Q: The target is single-stranded DNA-binding protein from Pseudomonadota.

Target sequence: MSRINNEFRLTGRMGSDVEVIRPDGRDPIGKVSIAVESGYRDRTSGEYVPQTTWLDLTFYNPRHTERLEQHAGRGCEITVMGVIGKDVFDSKTRTNPDGSVAKDSRVTLNVSSLMLGRKPKGQDGDNHDSRSDGGQAPAGGYDDMSDDIPF

Starting minibinder: SKLEELLADEFSDYRQLWRSQLRDYRAVLAAEGGTAEGQAQLAQSRATMRYHYDIHQENVADIRAKIAQ

Folding the sequences together gives this model.
């Protein structure tokens, strides 16, 4: 494993449908804000303090964006992994002392892996019968996974 | 085909999640497996891994059913 670690893993609920940016002649870019529960217990009072952290996700993989458009929306739980990046761009208003345009930056969460959560019951259009009773170890297509599965 | 690419993406996405979750589980087991708090964390981690595994299997079954059509 590399000694340089740059990764995030988050589970949260989408605040709205995915926003899709479609540059001419380029792959679409998906934008999603998610609500991540970050509540804690106050050590002094023992009281639970509810807290929600809103985070902005960016999807450069067009297949992820299509999946979000077709199978997810506001309130949908998603689990994502990816890398933290930084966009640097020209300031609209500030200039450097030498007269050049100043730079602004924004931290980005660039998704590499997307897992949609279970669909709400009232919107389930697929077959939900008990055909899957595979609580067993994964089989087929998981050659690099250990048979040492803890669940 | 688009469905076969979707299936490959589903496996790739789940494999990344699985590796990350298992790495964290093993770290907790090694550092805190002998404590009650550590065992509670391990139980929660197993439940989370089972949740994602079940969803992944449902997604795979759905995609494979569409391929068979």
């Amino acid at each position: 494993m590399s000694r340089i670690n740059n990764e995030f893993r988050l589970t949260g609920r989408m605040g709205s449908d995915v926003e899709v940016i479609r540059p001419d002649g380029r792959d679409p870019i998906g934008k999603v804000s998610i609500a991540v529960e970050s509540g804690y217990r106050d050590r002094t009072s023992g009281e639970y303090v509810p807290q929600t952290t809103w985070l902005d996700l960016t999807f450069y993989n067009p297949r992820h964006t299509e999946r979000l458009e077709q199978h997810a929306g506001r309130g949908c739980e998603i689990t994502v992994m990816g890398v933290i990046g930084k966009d640097v761009f020209d300031s609209k208003t500030r200039t450097n002392p030498d007269g050049s345009v100043a730079k602004d930056s924004r931290v980005t969460l660039n998704v590499s892996s997307l897992m949609l959560g279970r669909k709400p019951k009232g919107q389930d259009g697929d077959n939900h019968d008990s055909r899957s009773d595979g609580g067993q170890a994964p089989a087929g297509g998981y050659d690099d996974m250990s048979d040492d599965i803890p669940f | 085909s688009k469905l076969e690419e979707l299936l490959a993406d589903e496996f790739s996405d789940y494999r990344q999640l699985w590796r990350s979750q298992l790495r964290d589980y093993r770290a907790v087991l090694a550092a805190e497996g002998g404590t009650a708090e550590g065992q509670a964390q391990l139980a929660q981690s197993r439940a989370t891994m089972r949740y994602h595994y079940d969803i992944h299997q449902e997604n795979v079954a759905d995609i494979r059913a569409k391929i068979a059509q």

A: All structures and binding changes here are a computational model's predictions, not experimental observations.

Q: What happens with phenylalanine 11 to valine, arginine 23 to proline and arginine 26 to glutamine, all in the binder's first helix?

A: Predicted binding is sharply reduced. Val11 still rests against the target's Tyr142, but the replaced arginines lose their salt bridges to its Glu7 and Asp148. Proline may also distort the helix, though no substitution can be blamed individually.

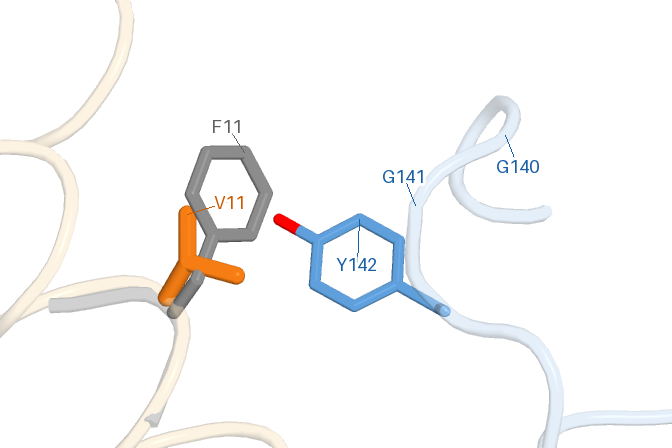
Phenylalanine 11 to valine near the target's Tyr142, with the old side chain gray, the new one orange and target residues blue. Here and below, any dashes link polar atoms that lie close in one sampled model; the discussion ignores those that don't recur across predictions.

Q: What about aspartate 9 to lysine, in the same helix?

A: Predicted binding is essentially unchanged. The salt bridge to the target's Arg63 goes, but lysine lies against Arg63 and His64 and hydrogen-bonds to the backbone of Ser112, which may compensate. The starting design remains the running best.

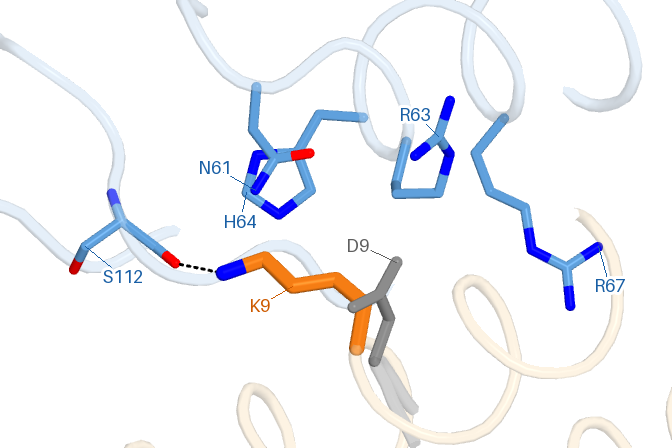
Aspartate 9 to lysine beside the target's Arg63, His64 and Ser112.

Q: And aspartate 9 to glutamate, with aspartate 54 to leucine and glutamate 58 to tyrosine in the second helix?

A: This candidate is expected to hurt binding. Glu9 keeps the bridge to the target's Arg63 and adds hydrogen bonds to Asn61 and His64, while Leu54 meets the target's Arg131. Tyr58, however, gives up a salt bridge to the target's Arg118, a possible cost that is not isolated here.

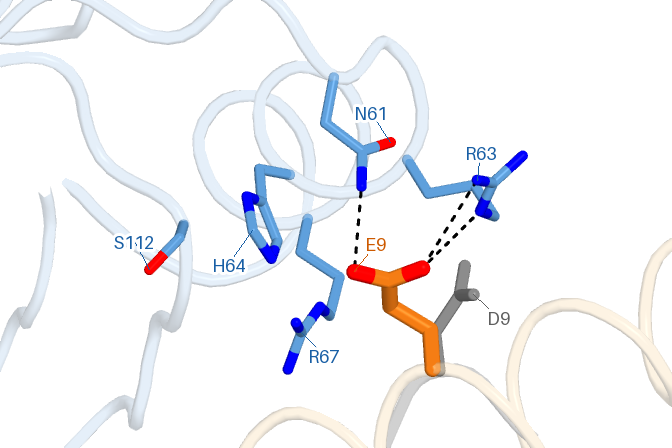
Aspartate 9 to glutamate with the target's Asn61, Arg63 and His64.

Q: How does arginine 46 to glutamine, in the second helix, fare?

A: It leaves predicted binding about where it is. Both side chains lie against the target's Pro150, and glutamine adds a hydrogen bond to its backbone. The positive charge seems dispensable, but the substitution is not kept.

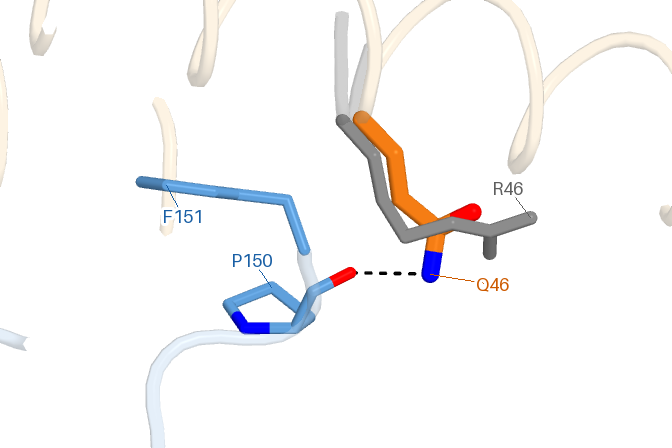
Arginine 46 to glutamine beside the target's Pro150 and Phe151.

Q: Suppose the substitutions are serine 20 to aspartate, arginine 26 to tyrosine and tyrosine 51 to lysine?

A: Together they are predicted to weaken binding. Asp20 trades hydrogen bonds with the target's Arg9 for a salt bridge, but sits near the like-charged Glu7. Tyr26 loses the bridge to the target's Asp148, while Lys51 turns a hydrogen bond with its Glu77 into a salt bridge. Repulsion and the lost pairing may outweigh the gains.

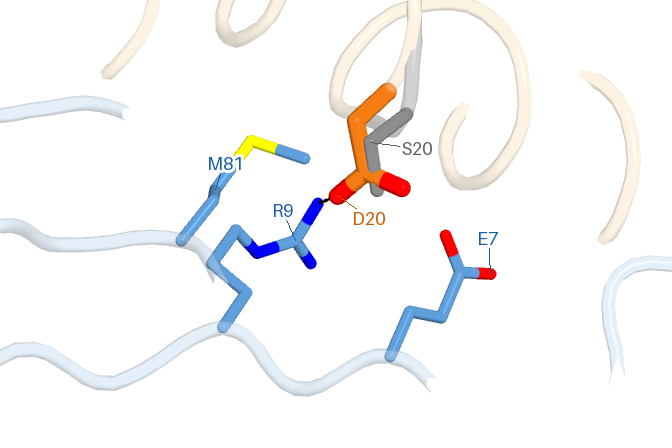
Serine 20 to aspartate among the target's Glu7, Arg9 and Met81.

Q: What does leucine 17 to alanine do, midway along the first helix?

A: It is predicted to diminish binding greatly, and the candidate has no reliable placement on the target. Leucine nestles among Arg9, Thr79, Met81 and Met115 on the target's strands. Alanine is probably too small to fill that space.

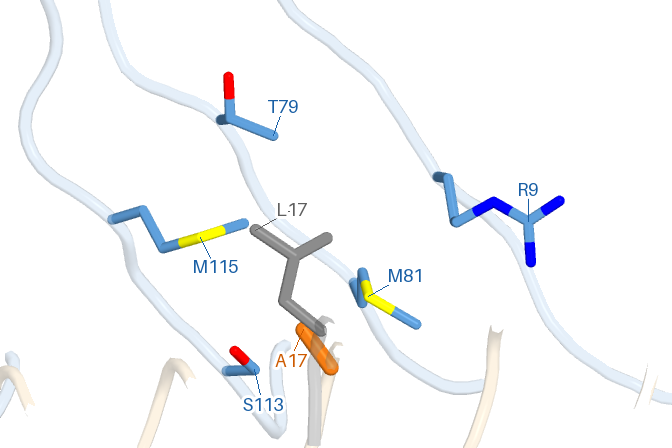
Leucine 17 to alanine with the target's Arg9, Thr79, Met81 and Met115.

Q: And aspartate 13 to histidine, one turn earlier?

A: Predicted binding is greatly reduced. Aspartate forms a salt bridge with the target's Arg67 and hydrogen-bonds to its His64 and, through the backbone, Ser113. Histidine holds no lasting contact, and the binder sits differently, suggesting that the small acid helps position it.

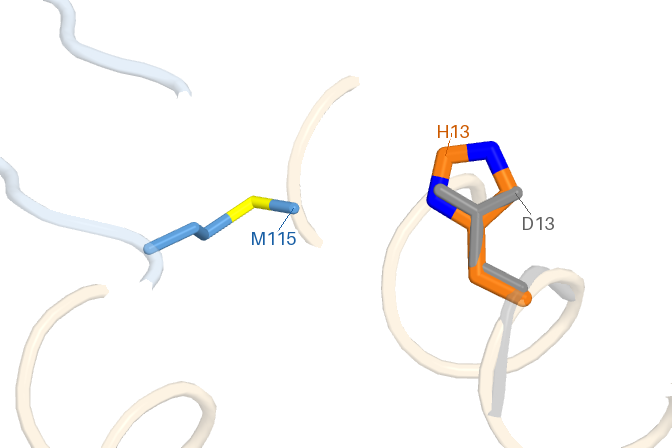
Aspartate 13 to histidine near the target's Met115, with the earlier binder overlaid on the candidate's pose.

Q: What of glutamate 10 to tyrosine and histidine 56 to phenylalanine, one in each helix?

A: Predicted binding is about the same. Tyr10 leans on the target's Arg67, which glutamate only grazes. Phe56 exchanges histidine's hydrogen bond with the target's Tyr142 for nonpolar contact with Met115. Gains and losses may cancel, and neither substitution is kept.

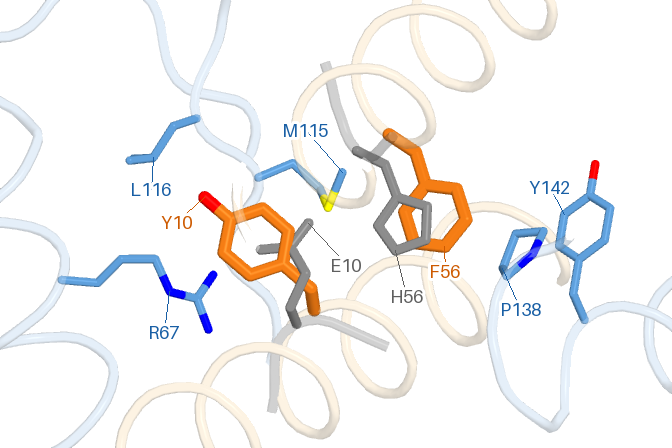
Histidine 56 to phenylalanine and glutamate 10 to tyrosine, with the target's Arg67, Met115 and Tyr142.

Q: How about serine 20 to methionine alone?

A: That is expected to hurt binding. Methionine touches the target's Glu7, Arg9 and Met81 but loses serine's hydrogen bonds to Arg9. With the aspartate candidate in mind, this spot between opposite charges seems to suit a small, neutral, polar side chain.

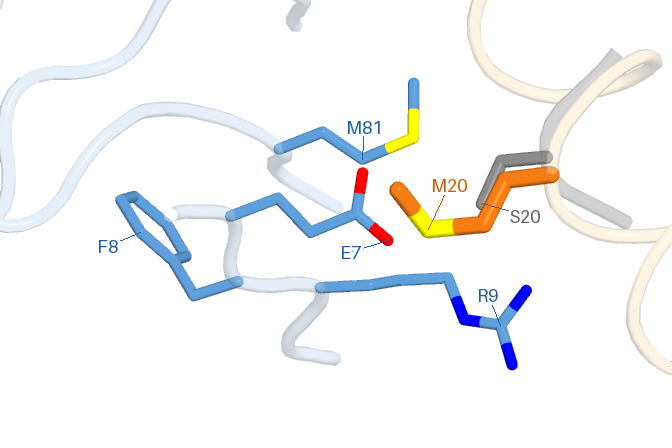
Serine 20 to methionine beside the target's Glu7, Arg9 and Met81.

Q: And aspartate 24 to tyrosine, a turn further along?

A: This is predicted to weaken binding severely, leaving no dependable pose. Aspartate pairs with the target's Arg9. A bulky, neutral ring cannot supply that salt bridge, which is probably an anchor.

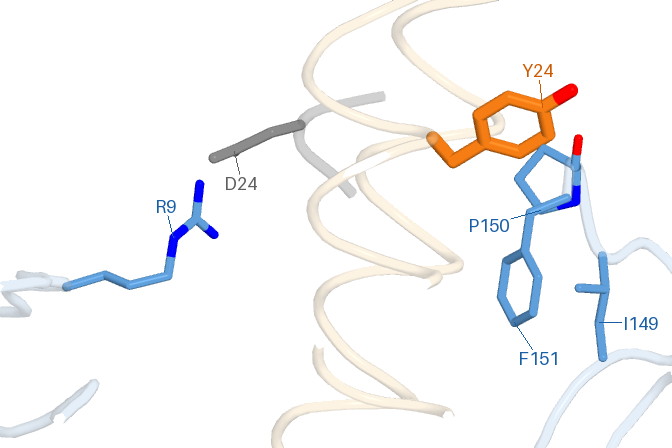
Aspartate 24 to tyrosine near the target's Arg9, with the candidate overlaid on the earlier design's pose.

Q: What comes of glutamate 4 to arginine, leucine 6 to histidine and phenylalanine 11 to glutamate, early in the first helix?

A: Predicted binding is improved, and this candidate becomes the running best. Position 4 has no lasting target contact either way. His6 settles against the target's Arg67, which leucine only brushes, and Glu11 keeps the contact with its Tyr142. Elsewhere, the binder's Asn59 gains a hydrogen bond to the backbone of the target's Leu116. The credit cannot be divided among the substitutions.

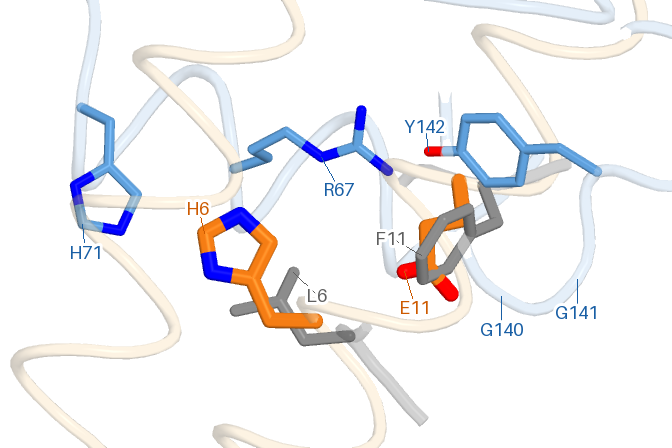
Phenylalanine 11 to glutamate and leucine 6 to histidine, with the target's Arg67, His71 and Tyr142.

Q: On that design, what does tyrosine 51 to arginine do in the second helix?

A: It is predicted to boost binding and is carried forward. A hydrogen bond to the target's Glu77 becomes a salt bridge, apparently worth more than the repulsion from its nearby Arg118. Lysine also makes this bridge, so that candidate's setback may stem from its other substitutions, or arginine may simply fit better.

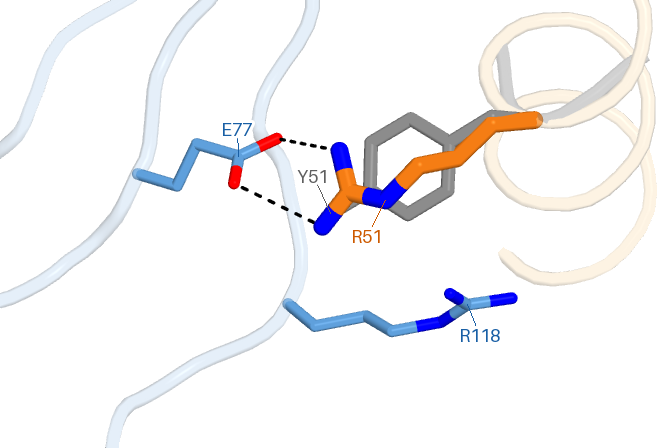
Tyrosine 51 to arginine with the target's Glu77 and Arg118.

Q: What about aspartate 13 to leucine?

A: Predicted binding is heavily reduced against the running best. Leucine lies along the target's Ser113, Leu114 and Met115, but loses the bridge to Arg67 and the hydrogen bonds to His64 and the Leu114 backbone. As with histidine, losing the carboxylate seems to be the problem.

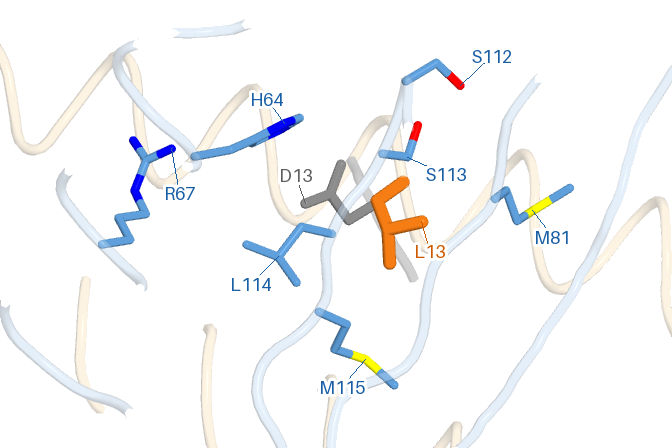
Aspartate 13 to leucine among the target's His64, Arg67, Ser113, Leu114 and Met115.

Q: And tryptophan 18 to isoleucine with glutamate 58 to isoleucine, one in each helix?

A: The pair is expected to hurt binding badly. Ile18 still touches Met145 and Ile149 in the target's tail, but no longer reaches Phe151 as the larger ring does. Ile58 loses the bridge to the target's Arg118 and contact with Arg131. Either loss could be responsible.

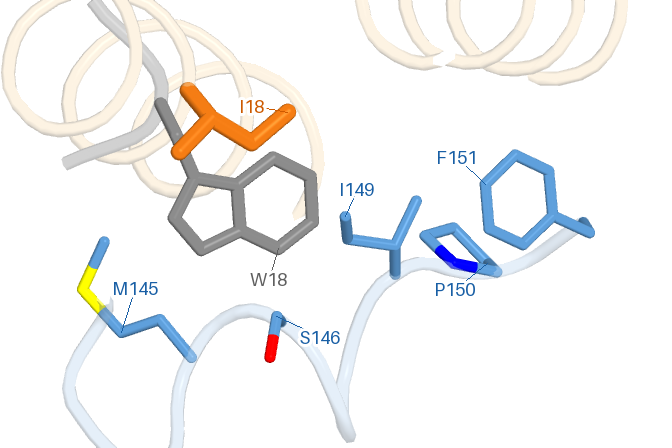
Tryptophan 18 to isoleucine beside the target's Met145, Ile149 and Phe151.

Q: What follows from glutamate 5 to tyrosine, aspartate 9 to glutamate and arginine 64 to glutamine?

A: This candidate is predicted to diminish binding. In the first helix, Tyr5 loses a faint contact with the target's Arg63, while Glu9 keeps its bridge to that arginine and adds a hydrogen bond to Asn61. Binder position 64, in the second helix, stays out of steady contact. These changes do not clearly explain the drop.

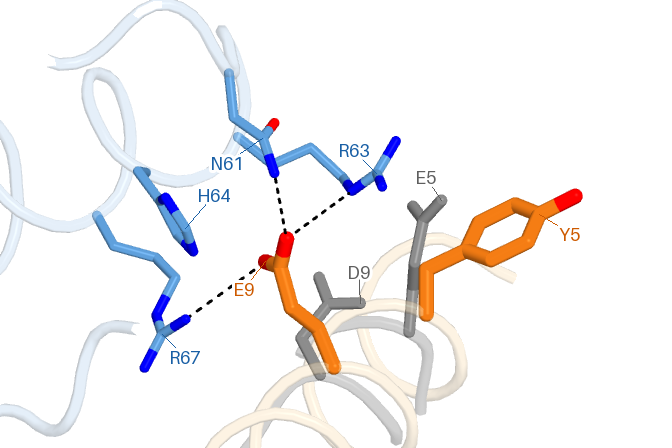
Aspartate 9 to glutamate and glutamate 5 to tyrosine, near the target's Asn61 and Arg63.

Q: And histidine 6 to leucine with glutamate 10 to asparagine?

A: They are predicted to strengthen binding, giving a new running best. The restored Leu6 keeps contact with the target's Arg67 but not His71, and Asn10 only skims Arg67. Further along, the binder's Arg26 regains its bridge to the target's Asp148. The local contacts offer little explanation for the gain.

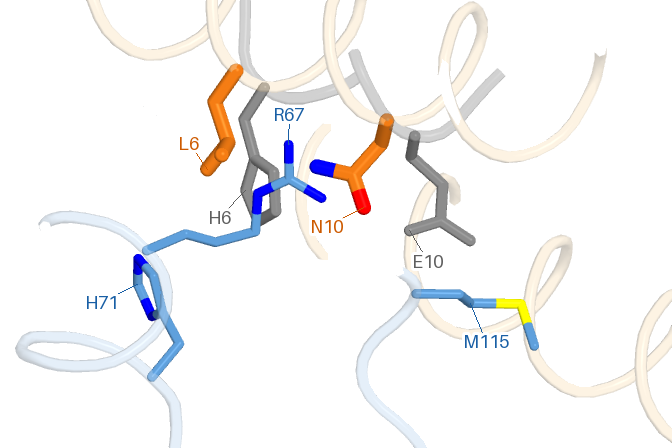
Histidine 6 to leucine and glutamate 10 to asparagine, with the target's Arg67, His71 and Met115.

Q: Which design is best overall?

A: That last candidate, with predicted binding greatly improved over the start and a confidently modelled interface. It carries glutamate 4 to arginine, glutamate 10 to asparagine, phenylalanine 11 to glutamate and tyrosine 51 to arginine.

Final sequence: SKLRELLADNESDYRQLWRSQLRDYRAVLAAEGGTAEGQAQLAQSRATMRRHYDIHQENVADIRAKIAQ

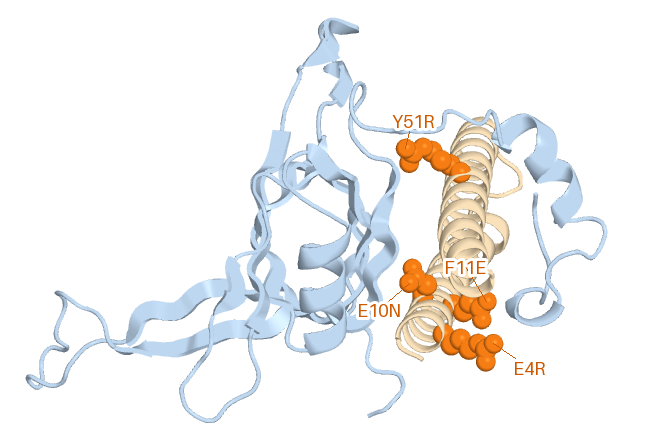
The final complex, with the target pale blue, the binder pale orange and side chains that differ from the start as orange spheres.

Q: What does this target want from a binder?

A: The predictions favor a first helix with aspartate at 13 for the target's His64 and Arg67, a sizeable hydrophobic side chain such as leucine at 17 against its strands, and serine at 20 and aspartate at 24 for its Arg9. In the second helix, they favor arginine at 51 facing the target's Glu77.

Less certainly, since these change only in combinations, they favor keeping the binder's Trp18 against the target's hydrophobic tail, and its Arg23, Arg26 and Glu58 paired with the target's Glu7, Asp148 and Arg118. Binder positions 9 and 46 tolerate some change. The substitutions to avoid are those that shrink Leu17, add bulk at 20, remove the acids at 13 or 24, or, probably, put proline within a helix.